A phenylalanine sits in a loop of our target, close to helices that offer leucine, valine and proline side chains. The target is an HTH merR-type domain-containing protein from Actinomycetota, and our binder is a nanobody.

Here is the target: MSEQLPQLMDPDAAVFTISVAATLAEMHPQTLRTYDRQGLVVPRRTKGGGRRYSPRDVQRLRLVQHLSQNEGINLVGIRRILALQNELDAAQRRLEQLAGIVTRMSEEQEARRVFLAGPDGEVGYSRHRRMPRPRAIEM

And here is the starting design: QVQLVESGGGLVQAGDSLRLSCAASGRTDGIVAMGWFRQAPGKERERVASILLTSGETDYADSVKGRFTISRDNAKRTLYLQMNTLKPEDTAVYYCAAINKELLIYWGQGTQVTVSS

Predicted structure:
């Protein structure tokens, strides 16, 4: 009998109804609606207007619950924390993009240096690229 | 671990019905929701129907509403998909899926459904 291995879902796949997401986050569905209305955790919508939550959305809901219940942070504070996390994630993406640009520029200067040094104008230099760094899933 | 085994697929003509079964075994106590997905050749896997195990609430893709019915036999730990008024565009491999509270998803091996015109 073959064993089935669990898989991580695409963290941005918006497959959960509000009832499933609420159960996964251990919240009432109305709390999820309130957070959507306030822009705190905003799910995607179907053509018919139904809310669909992703695994990442569920993780955000759990973070809100933790900040509220375990750390006693009010809604204004929670909103600011989530906004700062979004800004940090955006800054990290920009840093990764810039690092890639710097790497390409260094590889191009190395290639130009070899080309200029070559007596016959040979072009056959392979480039080295850094692998993209995986991002941590936001809590 | 959780094991999911599908059965009931086959070759049918347009307009026919089929009933798929998914037997769940192993450590099922953490499963929150189950569902059926399908994948046609060259397409991404898509959700067909789902059921929340705590309430019995169901949800369907628009393409199958009114034709397909998801249900569960809790005593047998079996998930069903009744597929009525089958169309050629329903041709796909159908997968049973279960998700736990840790956001891990378990897949069955799939069962082929082929609907000829």
């Amino acid at each position: 009998m073959s064993e089935q291995l669990p898989q991580l879902m695409d963290p941005d796949a918006a497959v959960f109804t509000i009832s499933v997401a609420a159960t996964l986050a251990e919240m009432h569905p109305q709390t999820l609606r309130t957070y959507d209305r306030q822009g705190l955790v905003v799910p995607r919508r179907t053509k018919g207007g139904g809310r669909r939550y992703s695994p990442r959305d569920v993780q955000r809901l759990r973070l809100v619950q933790h900040l509220s219940q375990n750390e006693g942070i009010n809604l204004v504070g929670i909103r600011r924390i989530l906004a700062l996390q979004n800004e940090l994630d955006a800054a990290q993406r920009r840093l990764e993009q810039l690092a890639g640009i710097v790497t390409r520029m260094s590889e191009e200067q190395e290639a130009r240096r070899v080309f200029l040094a070559g007596p016959d104008g040979e072009v056959g230099y392979s480039r080295h690229r850094r692998m993209p760094r995986p991002r941590a899933i936001e809590m | 671990q959780v094991q999911l085994v599908e059965s009931g697929g086959g070759l049918v003509q347009a307009g026919d019905s089929l009933r798929l079964s998914c037997a769940a075994s192993g450590r099922t106590d953490g499963i929150v929701a189950m569902g059926w997905f399908r994948q046609a050749p060259g397409k991404e896997r898509e959700r067909v129907a789902s059921i929340l195990l705590t309430s019995g609430e169901t949800d369907y893709a628009d393409s199958v509403k009114g034709r397909f019915t998801i249900s569960r036999d809790n005593a047998k730990r079996t998930l069903y998909l009744q597929m009525n008024t089958l169309k050629p565009e329903d041709t796909a491999v159908y997968y049973c899926a279960a998700i736990n509270k840790e956001l891990l998803i378990y897949w069955g091996q799939g069962t082929q459904v082929t609907v000829s015109s």

That phenylalanine is target F16. Numbering runs sequentially along each chain, with no antibody scheme, and "position" always refers to the binder. Every structure here is a model, and every effect on binding is a computed estimate that no experiment has tested.

## Round 1

We begin with L to I at position 52, I to P at 99, L to M at 103 and L to D at 104. Position 52 touches target S19, V20 and T23; 99 touches F16; 103 touches L24, P55, V58 and Q59; and 104 touches P6.

The calculation disfavors the set, so we keep the starting design. Binder D104 lets go of target P6, I52 loses T23, and M103 trades Q59 for F16. Lost packing probably contributes.

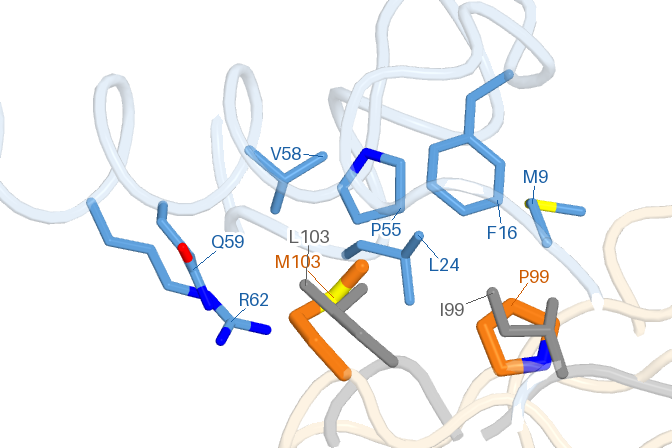
L to M at position 103 and I to P at 99, with old side chains gray, new ones orange, and target residues including F16 and P55 blue. Dashes in these pictures mark polar contacts in a single prediction; the text follows the consensus of the predictions, so the two can differ.

## Round 2

Next we pair L to I at position 52 with L to F at 103. These leucines rest on the target around V20 and P55, respectively.

The pair is favored and becomes the best design so far. Binder I52 keeps the leucine's contacts. F103 gives up target L24 but adds packing on M9 and F16, plus a backbone hydrogen bond with M9. Binder K101 also gains a salt bridge to target E26, and W107 a hydrogen bond to Q7. The ring plausibly fills this hydrophobic patch better, though neither substitution is tested alone.

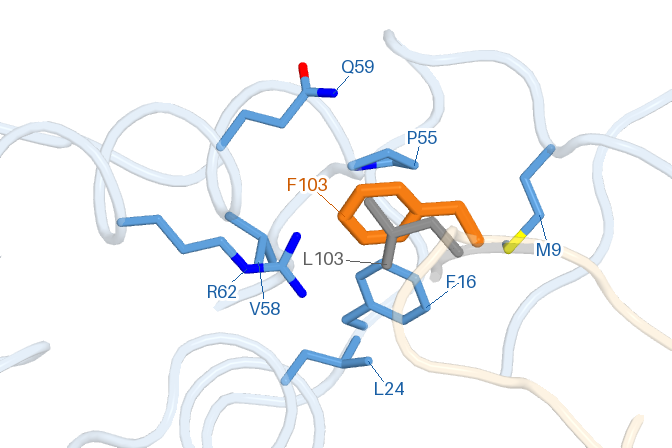
L to F at position 103, among target M9, F16, P55 and V58.

## Round 3

Now take S to Y at position 50, F to D at 103, L to F at 104 and I to L at 105. Position 50 has no lasting partner, 103 covers the target's F16 patch, 104 touches P6 and L8, and 105 touches Q7 and M9.

This is strongly disfavored, and the binder cannot be placed reliably. Putting a charge on the hydrophobic patch is one likely cause.

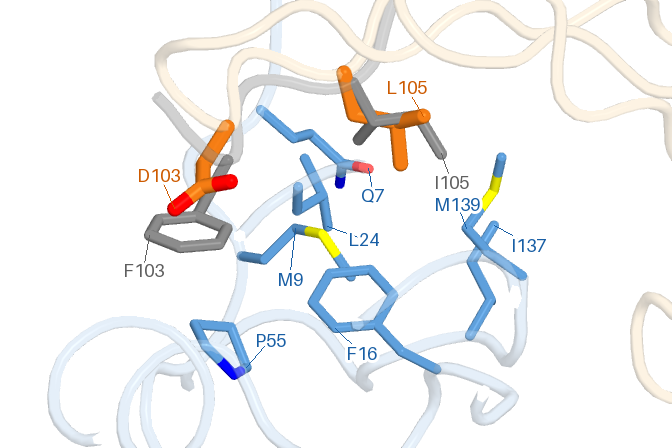
F to D at position 103 and I to L at 105, laid onto the earlier pose near target M9 and F16.

## Round 4

Within CDR3, we try I to G at position 99, K to Y at 101, L to I at 104 and I to V at 105. Position 99 touches target M9 and F16, 101 meets E26 and R62, and the others line P6 through M9.

The calculation heavily disfavors them and yields no trustworthy complex. Glycine may loosen the loop, but we have no contacts to check.

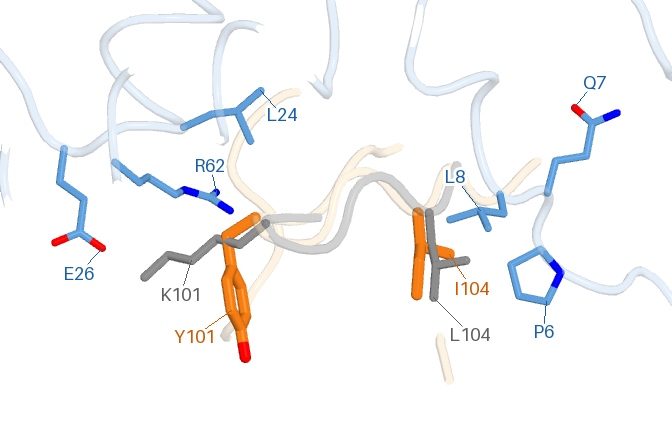
K to Y at position 101 and L to I at 104, overlaid on the earlier pose with target P6, L8, E26 and R62.

## Round 5

Here we have S to N at position 50, E to D at 57, K to N at 101 and Y to D at 106. The serine is unengaged, the glutamate hydrogen-bonds to target S19, the lysine pairs with E26, and the tyrosine rests on P6.

The variant is disfavored. Binder N50 only grazes the target, the S19 bond and E26 salt bridge disappear, and binder L104 leaves target P6. The shorter side chains may lack reach.

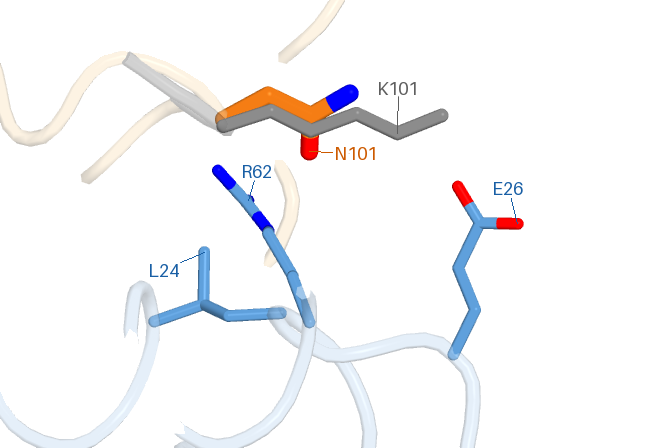
K to N at position 101, beside target L24, E26 and R62.

## Round 6

Consider V to N at position 32, I to N at 52, F to M at 103 and I to S at 105. The first two touch the target helix around T23, and the others both touch M9.

This set is disfavored by the calculation. Binder N52 and S105 add hydrogen bonds, but positions 103 and 105 both lose target M9. The new bonds, which compete with water, apparently cannot repay that loss.

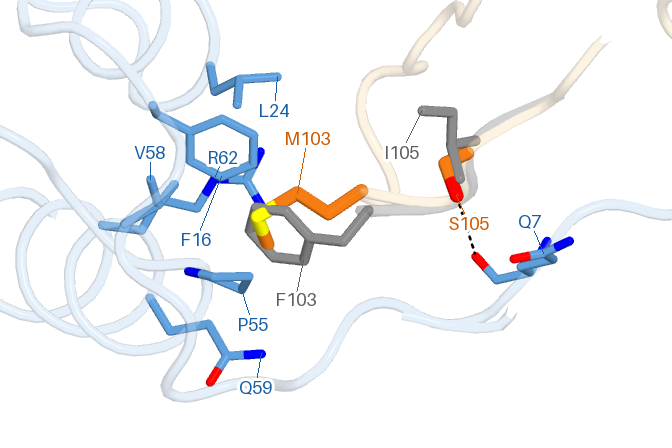
F to M at position 103 and I to S at 105, with target Q7, F16 and P55.

## Round 7

In CDR2 come T to S at position 54 and E to I at 57. The threonine brushes target T23, and the glutamate hydrogen-bonds to S19.

The calculation is essentially indifferent, so we stay with round 2. Both new residues merely skim those partners, suggesting that the S19 bond is dispensable.

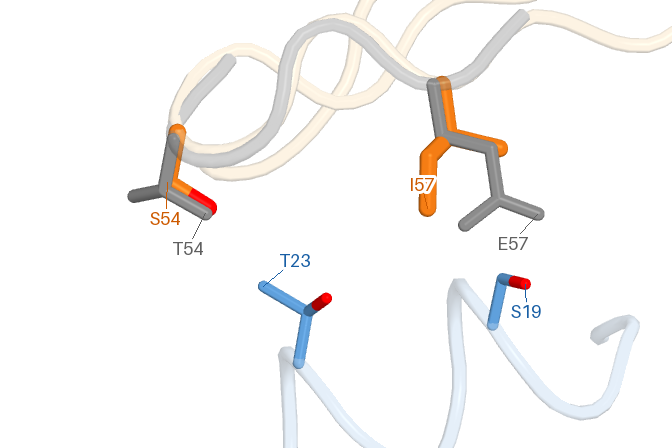
E to I at position 57 and T to S at 54, near target S19 and T23.

## Round 8

We turn to N to T at position 100 and K to Q at 101. The asparagine grazes target L24, while the lysine pairs with E26 and bonds through its backbone to R62.

The calculation favors this, and both substitutions carry forward. Binder T100 still only grazes L24. Q101 loses the salt bridge but lies against target L24 and adds a side-chain hydrogen bond to R62. A neutral amide may suit that arginine's neighborhood better than a positive charge.

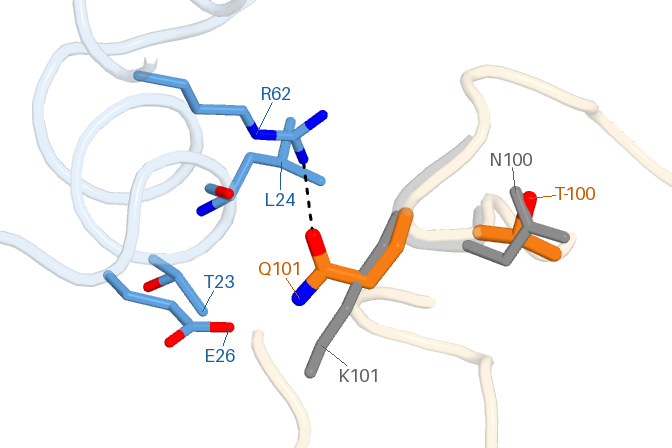
K to Q at position 101 and N to T at 100, with target L24, E26 and R62.

## Round 9

Next are V to I at position 32, I to L at 52, L to I at 104 and Y to A at 106. The first two share target T23, and the last two share P6.

The result is disfavored. Binder I32 loses target T23, I104 loses L8, and A106 hardly reaches P6. Hydrogen bonds to target Q4 and Q7 also vanish, so the modelled grip on the N-terminal segment seems to loosen.

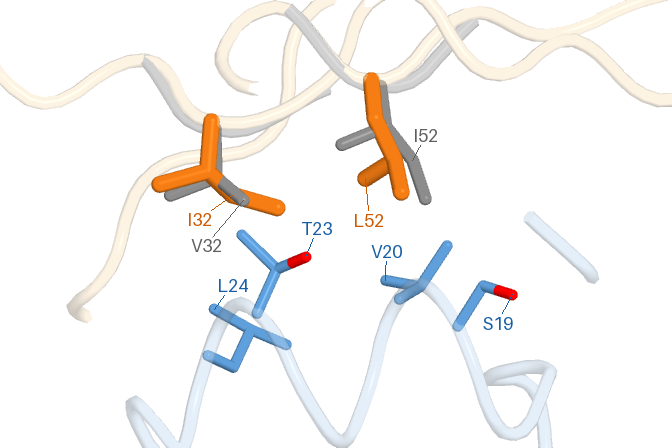
I to L at position 52 and V to I at 32, against target S19, V20, T23 and L24.

## Round 10

What about F to S at position 103 with Y to F at 106? The old rings cover the target's F16 patch and P6, respectively.

They are strongly disfavored, leaving no dependable placement. Position 106 loses only a hydroxyl, so removing the ring at 103 is the likelier cause.

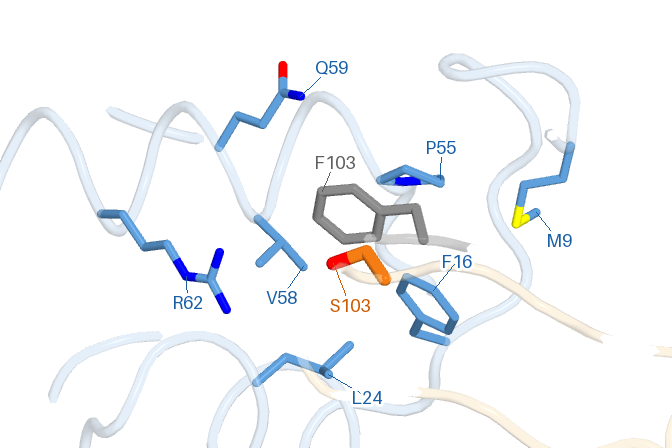
F to S at position 103, amid target M9, F16, P55 and V58.

## Round 11

Now we try L to P at position 104 and I to Q at 105. The old pair lies along target P6 through M9, with a backbone hydrogen bond to Q7.

The calculation disfavors this by a wide margin, and the binding geometry becomes uncertain. Proline may distort the backbone pairing, while glutamine makes a greasy contact polar.

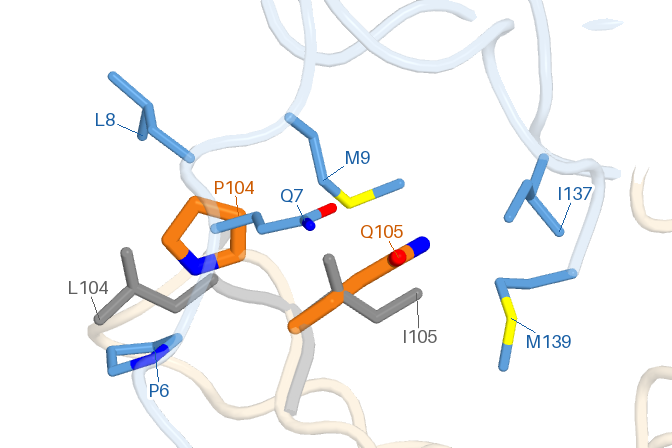
I to Q at position 105 and L to P at 104, superimposed on the earlier pose along target P6 through M9.

## Round 12

This round combines I to R at position 52, F to V at 103, L to I at 104 and I to M at 105. Their contacts include target V20, F16, L8 and M9, respectively.

The combination is heavily disfavored, with no credible arrangement to inspect. Valine may underfill the patch, and arginine may crowd the helix.

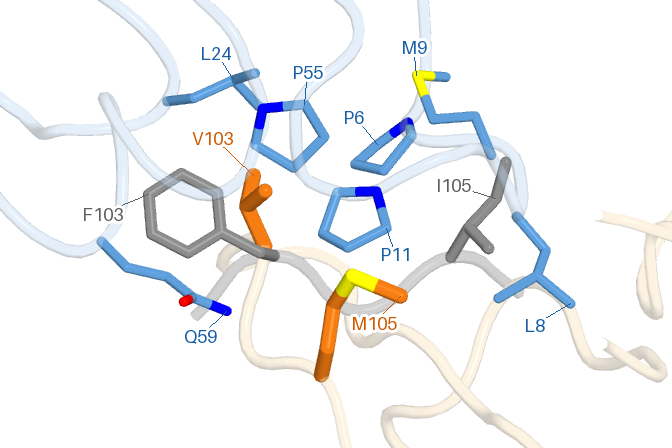
F to V at position 103 and I to M at 105, with target L8, M9 and P55.

## Round 13

Take E to N at position 102 and L to N at 104. The glutamate just brushes target L8, while the leucine sits against P6 and L8.

The calculation strongly disfavors the pair and cannot settle on a complex. Asparagine is near leucine in size but polar, suggesting that position 104 needs hydrophobicity, though the lost charge could also matter.

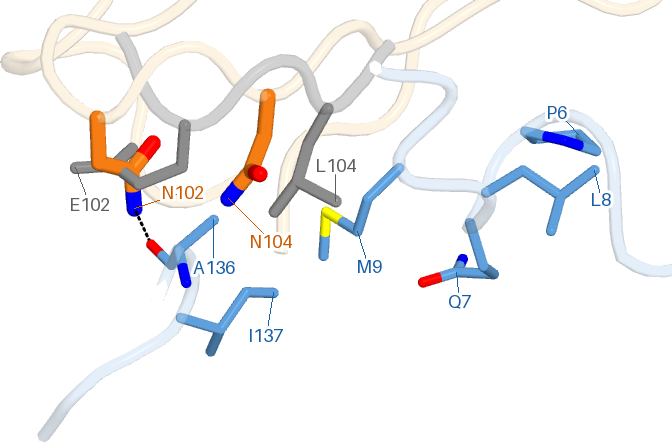
L to N at position 104 and E to N at 102, near target P6 and L8.

## Round 14

Here we exchange isomers: I to L at position 52 and I to L at 105. The first touches target S19, V20 and T23, the second Q7 and M9.

The exchange is disfavored, leaving round 8 as the best design so far. Binder L52 keeps its partners. L105 retains the backbone bond to target Q7 but loses its packing, which may explain the decline.

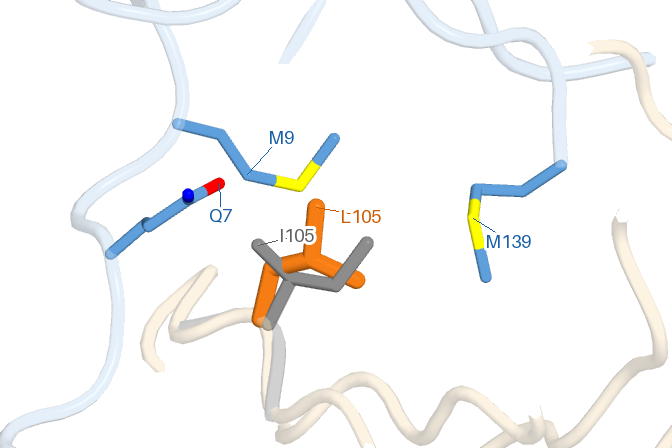
I to L at position 105, with target Q7, M9 and M139.

## Round 15

Then come I to V at position 52 and Y to D at 106, which touch the target's V20 helix and P6, respectively.

The calculation disfavors them. Both positions keep their partners, but hydrogen bonds elsewhere to target Q4, Q7 and S19 disappear, so the cost may be indirect.

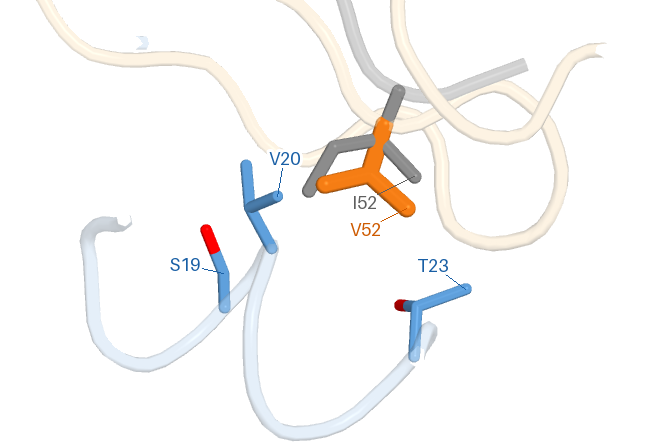
I to V at position 52, facing target S19, V20 and T23.

## Round 16

We try A to L at position 33, S to N at 55, I to V at 99 and I to L at 105. The first two have no stable contacts; 99 touches target F16 and M139, and 105 touches Q7 and M9.

The set is favored and kept. Binder L33 now spans target V20 and M139, N55 skims T23, V99 adds M9, and F103 adds R62. L105 holds target M9 this time, so its fit seems to depend on its neighbors. Growing position 33 while trimming 99 may improve their joint packing.

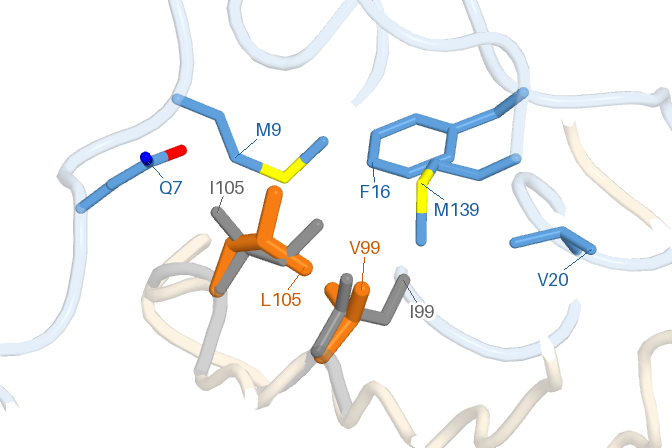
I to L at position 105 and I to V at 99, among target M9, F16 and M139.

## What this target wants

The best design overall carries the substitutions from rounds 2, 8 and 16. It is strongly favored over the start, and its interface is predicted with confidence.

Its sequence is: QVQLVESGGGLVQAGDSLRLSCAASGRTDGIVLMGWFRQAPGKERERVASIILTNGETDYADSVKGRFTISRDNAKRTLYLQMNTLKPEDTAVYYCAAVTQEFLLYWGQGTQVTVSS

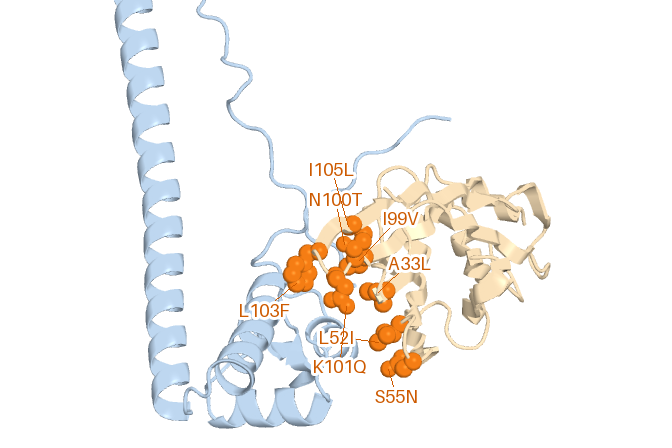
The whole final complex, with the target pale blue, the binder pale orange, and side chains that differ from the start as orange spheres.

The predictions favor a hydrophobic CDR3 whose backbone pairs with target Q7 and M9. They prefer phenylalanine at position 103 on the F16 patch, leucine at 104 against P6 and L8, isoleucine or leucine at 105 depending on context, and tyrosine at 106 on P6.

Around that core, they favor glutamine at position 101 beside target R62, isoleucine at 52 on the V20 helix, and leucine at 33 together with valine at 99 against M139. Binder framework residues F37, E44, R45 and R47 also meet the target's C-terminal tail.

They argue against small or polar residues at position 103, polar residues or proline at 104, and trading packing on target M9 for hydrogen bonds. Because every round changes several positions, these remain predicted preferences inferred from combinations.